Researcher: The target is a bacterial outer membrane lipoprotein-sorting protein, with this sequence: MTLLQKASLAYTLIALAGSAYAEPELTVNDIITKANNVAFYQGNDGRAETRMKIVDSSGREQIRQFTILRKDNEDGGNQQFYVLFQRPSDVKRTAFLVKKNVGGDDDRWLYLPSLDLVKRISAGDKRTSFVGSDFYYEDVSGRALSEDRHELLETTDTHYVIDNHPKDPASVEFKHYKVWVNKSTFLPERTEYFDEQEKLFRSVESLEHNIIDGYATVTKMKVSDFRTGGFTLSEIRFIKYDIGLPDSVFSERSLRSPPQEWLKRPEK

The starting design is a 77-residue minibinder: DRELRERFRLLLFDIRILIKEALRRGNSRLFEFLRRFFEKDREIFNGPSDDSERRYREVFREFREELHEILREEERR

In silico complex, binder last:
Amino acid sequence: MTLLQKASLAYTLIALAGSAYAEPELTVNDIITKANNVAFYQGNDGRAETRMKIVDSSGREQIRQFTILRKDNEDGGNQQFYVLFQRPSDVKRTAFLVKKNVGGDDDRWLYLPSLDLVKRISAGDKRTSFVGSDFYYEDVSGRALSEDRHELLETTDTHYVIDNHPKDPASVEFKHYKVWVNKSTFLPERTEYFDEQEKLFRSVESLEHNIIDGYATVTKMKVSDFRTGGFTLSEIRFIKYDIGLPDSVFSERSLRSPPQEWLKRPEK
Amino acid sequence: DRELRERFRLLLFDIRILIKEALRRGNSRLFEFLRRFFEKDREIFNGPSDDSERRYREVFREFREELHEILREEERR
């Protein structure tokens, strides 16, 4: 072999060794951070209208329609949420305010219009029914990543499967939960909750998503309660990101006096 | 009559939220308050209809005031 042939072979082996060097795989923390951002932190703020159909084990149906406003103080960090119920008439003007405090307990207030009562939802109550639905108060703003330990159980062809154990088991009704994160979009598509006996008792499913303002956005969801046999279907429409929400929207005043100019459907 | 039924439905929804909380927390004062409210409501519903709207307004005003006091005391705990 000539000197050039030996140099060429050596260069080829170096190139192959460089090609065989694998890129680091995503850590569980990378995956859960991306999923959390896709679910709760897209854009700087946003608005949506939600229609919930609540179905009990007898097939009896109830409807809730509300508008939700979100504003991020920082990506992956503190946020503010405001919810105003619009239908049916018996929940009309019920309002809900969340101030999400990463690293501490979130602040939650519920306005009960017939009583003219602003009521605090304590941290101990965050995993109770949101206005009679199978959603919980905590589901509105999402569970902070810091509240759980996260473990990658499995990577399928289509999903990362993350197992999550609460750091404070006494603060929740579940032993642990599993979440299926789509590998392409990082949308959380399915969550399953297990009790102390490892029995599945609750699930959250994303049934549809669409690209809205350039963001992958869940537009239909189902929450199932296997202990009662009931479920809630949620359809999310009139979604718009980056509408310029002022901090003044996210105040106790807005609970009694809804900020109507920010609640209107987007034109066009 | 129709307006009274609508106001009553709105109140019942808010009261149901408070009942669930009272049962979950074991708040006996709130639970006893709600029991008295439903007993009074049943009494008015089964009574003479020609004065029921006035009596409902009086009961709702009194119950709302007491309810706010109970809940203010609960927040101090």

How does it sit on the target?

Modeller: The binder is helical, but it has no reliable placement on the target. All the structures and outcomes we discuss are computed predictions, plausible but unconfirmed by measurement.

Researcher: The first round makes two changes to the binder, E21F in helix 1 and R64Q in helix 3. What happens?

Modeller: Predicted affinity is far higher, and this becomes the current lead. The binder now has a defined pose, with F21 resting against the target's K119, I121, D125, T128 and Y137, and Q64 hydrogen bonding to the backbone of target L115. An aromatic ring plausibly suits that partly nonpolar patch better than a charged glutamate, though this round cannot divide the credit between the changes.

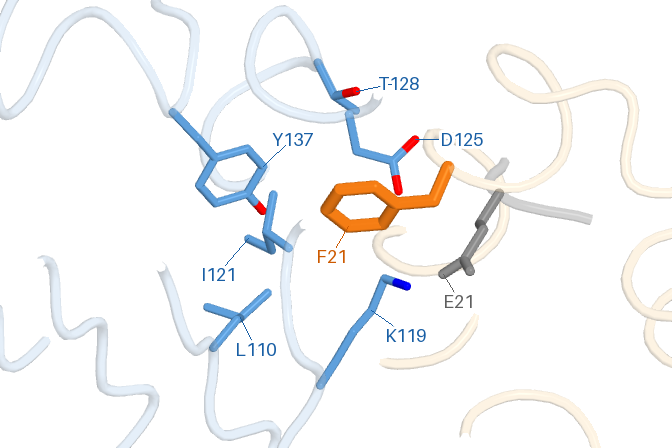
E21F is shown with target K119, I121, D125, T128 and Y137, the old side chain in gray, the new one in orange and target residues in blue. These views use one predicted model apiece and draw its polar contacts as dashes; the description keeps to bonds found in a majority of the models.

Researcher: What about L67V, in helix 3?

Modeller: It is predicted to be harmless, with no gain, so the lead stays. Leucine lies against target L115, which the shorter valine only grazes. The binder's L18 and Q64 pick up contact with L115, and its D14 with target S114, perhaps making up the difference.

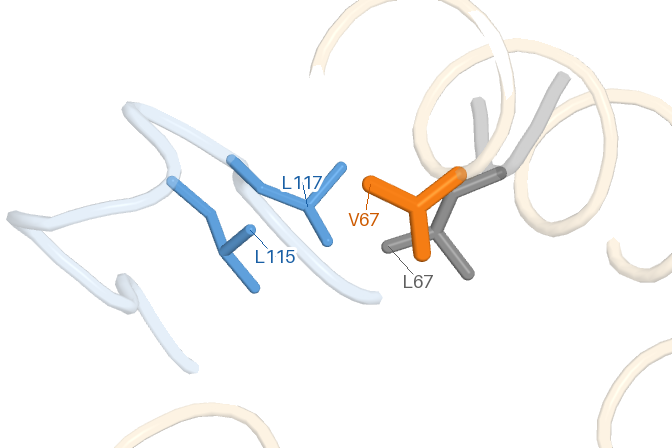
L67V is shown with target L115 and L117.

Researcher: And R24K, in helix 1?

Modeller: Computed binding is about level, and we keep arginine. It hydrogen bonds to the backbone of target G124 and R127 and leans on R127 and T128, whereas lysine rests against target D125. Those particular hydrogen bonds seem dispensable with another long, positive side chain in place.

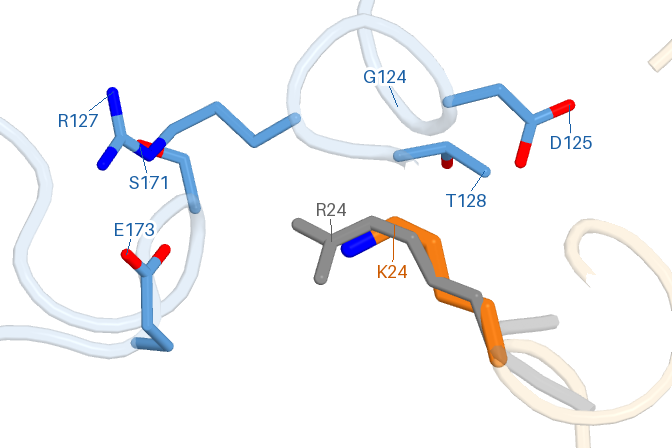
R24K is shown with target G124, D125, R127 and T128.

Researcher: Next come L18R in helix 1 and E74L in helix 3.

Modeller: This variant is expected to be a much weaker binder, and it is dropped. It no longer settles into a dependable pose. In the lead, L18 sits against target L112 and K119, while E74 just brushes K119. Putting arginine between a leucine and a positive lysine is the likelier problem, but losing a negative charge near that lysine could also matter.

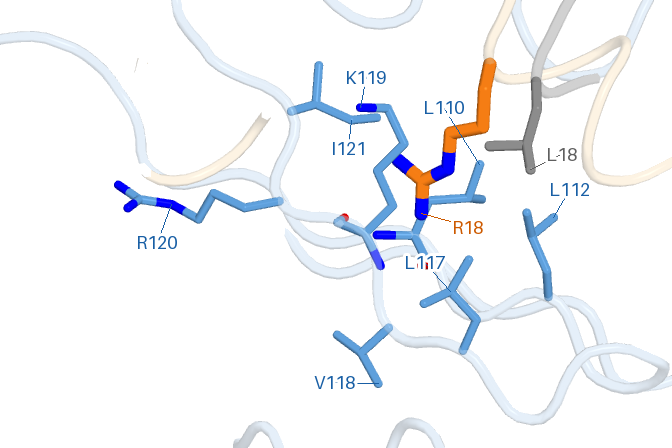
L18R is shown with the variant laid onto the earlier design's pose, near target L110, L112, L117 and K119.

Researcher: What does Q64S do in helix 3?

Modeller: Predicted affinity is essentially unchanged, so glutamine stays. Serine loses the hydrogen bond to the backbone of target L115 and makes no lasting contact of its own. That suggests the bond contributes little, and that F21 may account for most of the first round's gain.

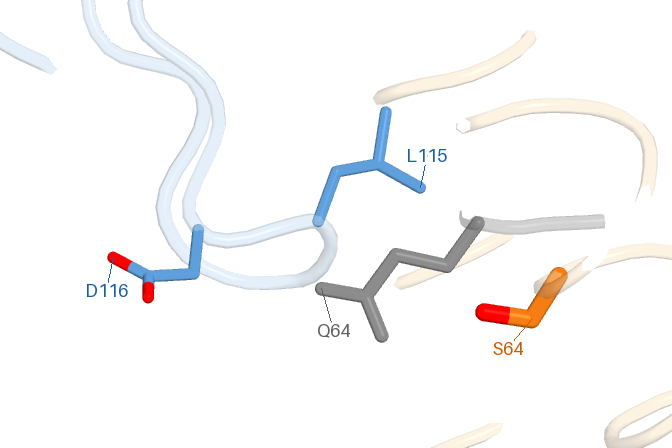
Q64S is shown with target L115 and D116.

Researcher: How about R24H together with Y56A, which is in helix 3?

Modeller: Computed binding goes up, and the current lead takes both changes. Histidine keeps the hydrogen bond to the backbone of target G124 and the contact with R127 and T128, giving up the bond to R127. Position 56 has no persistent target contact with either residue. Elsewhere, binder L11 and D14 gain contact with target S114, and L18 with target L117. A compact, mostly neutral ring may sit more easily beside positive R127, but an indirect effect of Y56A is also possible.

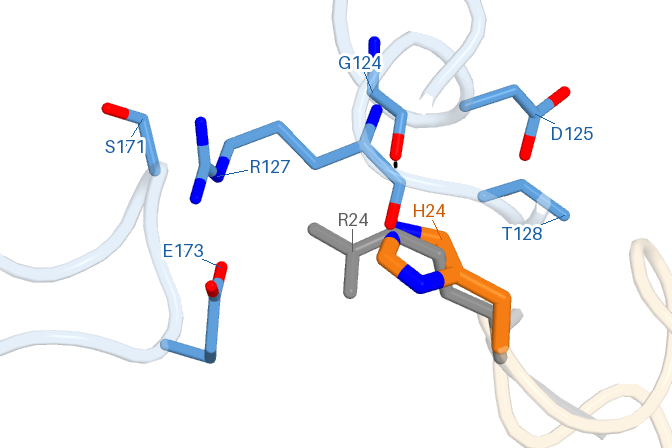
R24H is shown with target G124, D125, R127 and T128.

Researcher: Now F21I and H24L, both in helix 1.

Modeller: Together they are predicted to be very harmful, and neither is kept. Isoleucine still reaches target I121, D125 and Y137, but misses L110, K119 and T128, which phenylalanine covers in the current lead. Leucine at 24 loses the bond to target G124 and has no stable contact. Binder L10 and L11 also let go of target S114, and new contacts from L18 and H68 do not compensate. Poorer filling at 21 and lost polarity at 24 could each contribute.

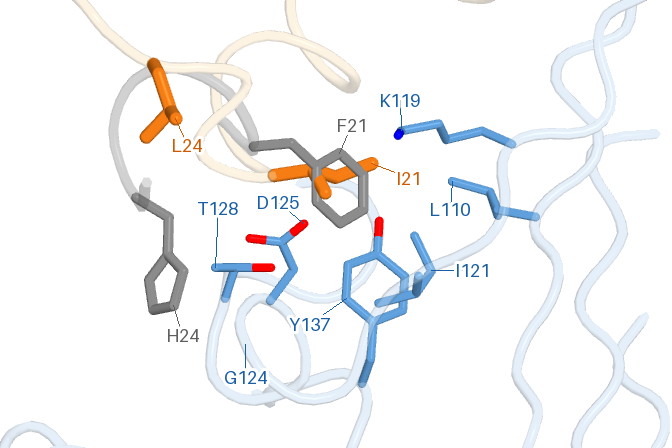
F21I and H24L are shown with target L110, K119, I121, G124, D125, T128 and Y137.

Researcher: What comes of I15L in helix 1 with Q64N in helix 3?

Modeller: Predicted affinity is lower, so the lead is unchanged. Position 15 touches target L115 either way, asparagine loses glutamine's bond to the L115 backbone, and binder L11 comes off target S114. Since serine loses the same bond at no apparent cost, the altered shape at 15 may be involved, but the contacts do not settle it.

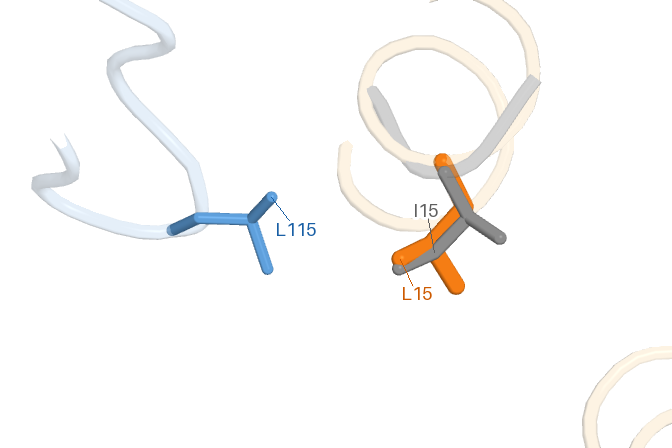
I15L is shown with target L115.

Researcher: And D14H with R25L, both in helix 1?

Modeller: Computed binding goes down sharply, and both are set aside. D14 nestles against target L112, S114 and L115, hydrogen bonding to the backbone of the latter two. Histidine bonds to target T94 and S114 but loses L115. R25 has a hydrogen bond to target S122 and a salt bridge with D125, and leucine merely touches D125. Nearby contacts rearrange too, and binder R9 loses its salt bridge with target D90. The new contacts apparently cannot replace this polar network, though either change could be the main cause.

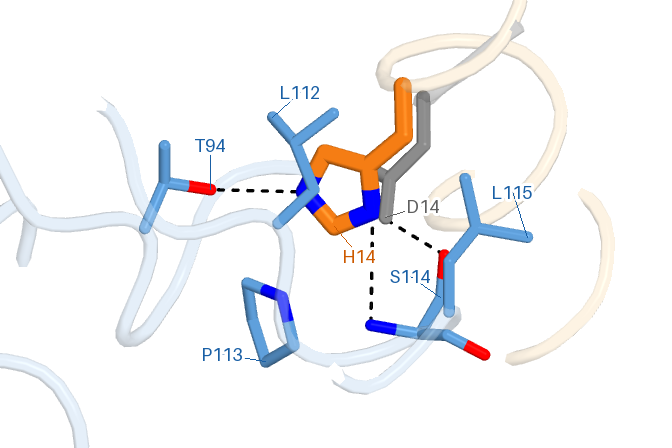
D14H is shown with target T94, L112, P113, S114 and L115.

Researcher: What about D14L alone?

Modeller: It is expected to be a far weaker binder, so aspartate stays. The variant has no well-defined pose. Leucine is similar in size and might seem to suit the target's L112 and L115, but its side chain cannot hydrogen bond. I infer that the short carboxylate's fit to the target backbone at S114 and L115 anchors the helix.

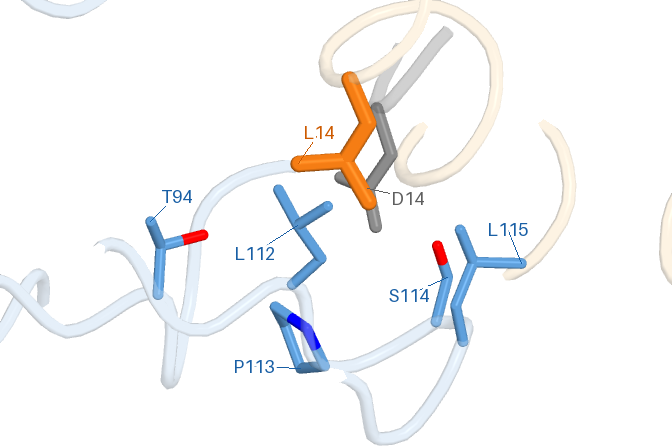
D14L is shown with target T94, L112, P113, S114 and L115.

Researcher: Back in helix 3, what does Q64K do?

Modeller: This change is predicted to be helpful, and it joins the current lead. Where glutamine bonds to the backbone of target L115, lysine bonds to the backbone of S114 and also lies against L115. Its long carbon chain probably covers the leucine while its amino group reaches a backbone carbonyl, a combination not seen with glutamine, serine or asparagine.

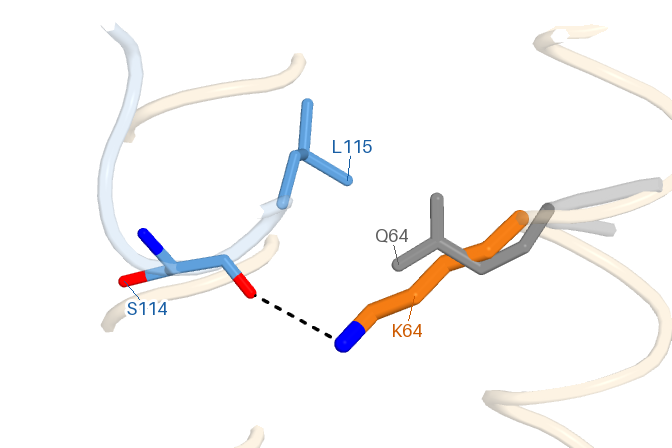
Q64K is shown with target S114 and L115.

Researcher: Next are F13T and L23A, in helix 1.

Modeller: Predicted affinity hardly moves, and neither is adopted. F13 contacts the target's own R64, along with D90 and V91, while threonine keeps only D90. Position 23 makes no regular target contact as leucine or alanine. The ring's extra coverage seems to count for little.

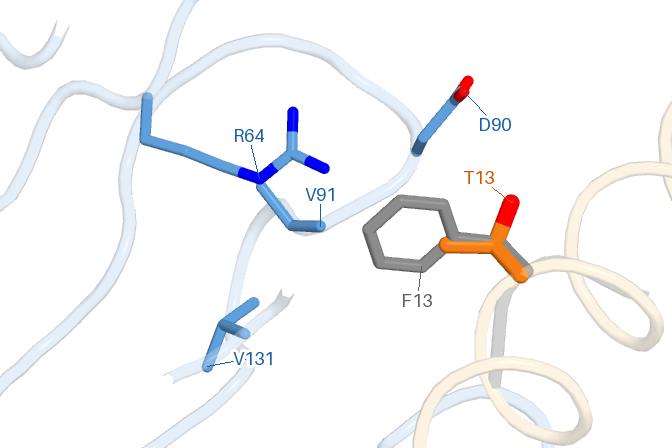
F13T is shown with target R64, D90, V91 and V131.

Researcher: And D1S, at the binder's N-terminus?

Modeller: It is predicted to be harmless but no help, so the lead stands. Neither residue engages the target from this loop, which fits the lack of effect.

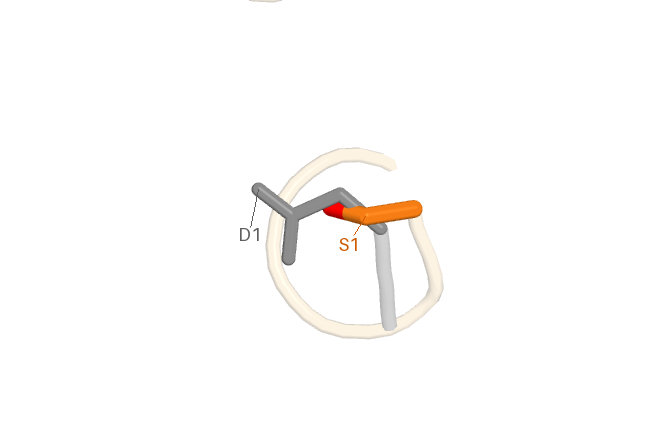
D1S is shown, with no target residue close enough to be drawn.

Researcher: What about R61E, in helix 3?

Modeller: Computed binding goes down, and arginine is retained. Neither side chain holds a contact with the target, but binder K64 loses its bond to the backbone of target S114. A glutamate one helical turn away might draw the lysine toward itself, although that is only an inference.

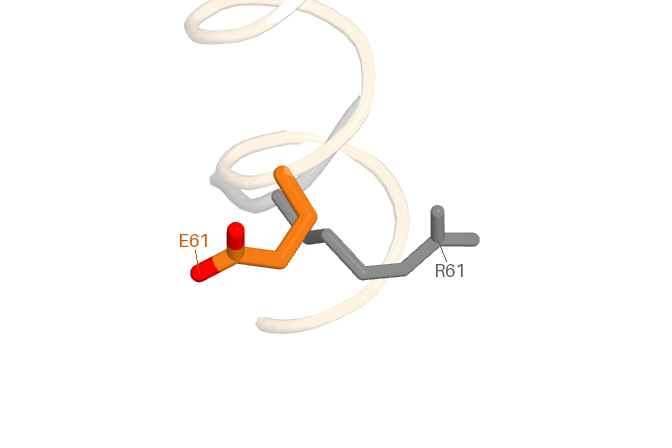
R61E is shown, with no target residue near enough to appear.

Researcher: Suppose F13T is paired with K20D, also in helix 1.

Modeller: The pair is expected to bind about as well as the current lead, which stays. Threonine gives up target R64 and V91 but touches and hydrogen bonds to D90. K20 only skims target T128, and aspartate skims T128, S129 and G132, so the charge reversal probably falls at a tolerant edge. Binder H68 also gains contact with target L117.

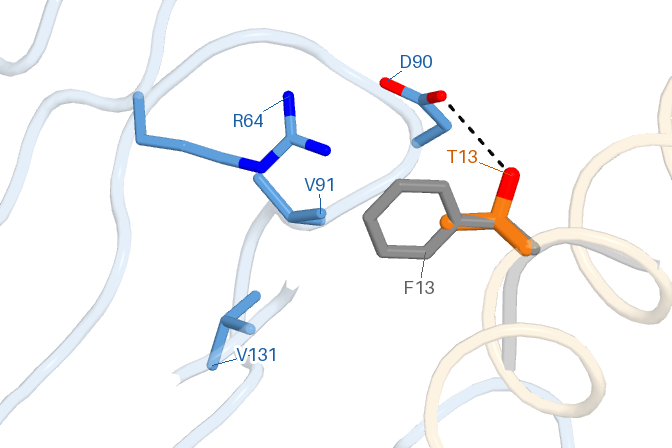
F13T is shown with target R64, D90, V91 and V131.

Researcher: How do F21M in helix 1 and F63G in helix 3 fare?

Modeller: Predicted affinity is much lower, and both are discarded. Methionine keeps target K119, I121 and Y137 but loses L110, D125 and T128. Glycine removes F63's contact with target L115 and may loosen the helix. A new bond from binder R9 to target S89 does not offset this. Like isoleucine, methionine covers less than the ring does, but neither is tested alone.

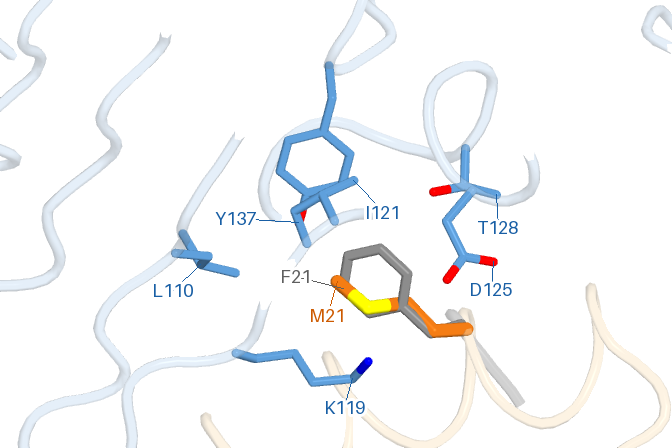
F21M is shown with target L110, K119, I121, D125, T128 and Y137.

Researcher: And F13T by itself?

Modeller: Computed binding stays about the same, so phenylalanine remains. Threonine again trades the ring's wider contact for a hydrogen bond to target D90, and binder R9 loses its salt bridge with that residue. This suggests that the earlier partners, L23A and K20D, are also close to neutral.

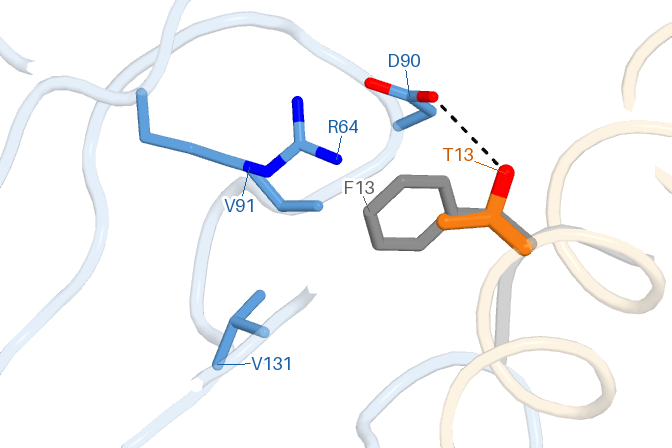
F13T on its own is shown with target R64, D90, V91 and V131.

Researcher: Which design is best overall?

Modeller: The lead carrying E21F, R24H, Y56A and R64K, the last by way of glutamine. It has a confidently modelled interface and is expected to be a far stronger binder than the start. Its sequence is: DRELRERFRLLLFDIRILIKFALHRGNSRLFEFLRRFFEKDREIFNGPSDDSERRAREVFREFKEELHEILREEERR

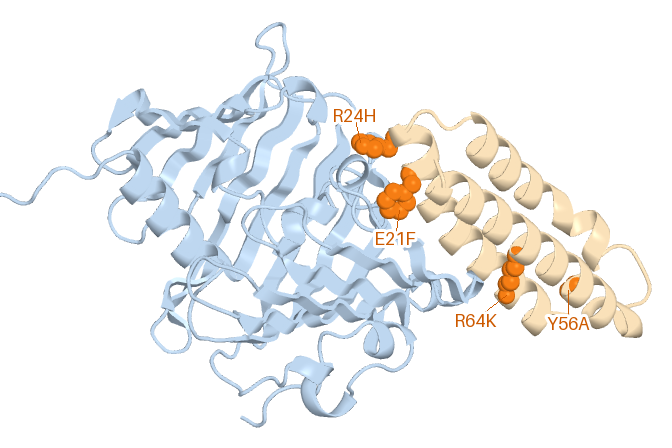
The whole final complex is shown with the target in pale blue, the binder in pale orange and side chains that differ from the start as orange spheres.

Researcher: So what does this target want from a binder?

Modeller: The predictions favor a helix with both polar and nonpolar anchors. The clearest case is aspartate at binder position 14, bonding to the target backbone at S114 and L115. They also favor a broad aromatic ring at 21, against the target patch around I121 and Y137, and leucine at 18 beside target L112, L115 and L117. Histidine at 24 and arginine at 25 supply polar contacts around target G124 and D125. Support for 18, 21, 24 and 25 comes largely from paired changes, so it is less certain.

From helix 3, the predictions favor lysine at 64, reaching the target's S114 backbone, with nonpolar F63, L67 and L71 covering target L115 and L117. Binder positions 1, 13, 20 and 23 tolerate the changes tried, as does 67 with valine.

The predictions argue against leucine at 14 and glutamate at 61. More tentatively, they argue against a positive charge at 18, a nonaromatic side chain at 21, glycine at 63, and replacing the polar side chains at 24 and 25 with nonpolar ones.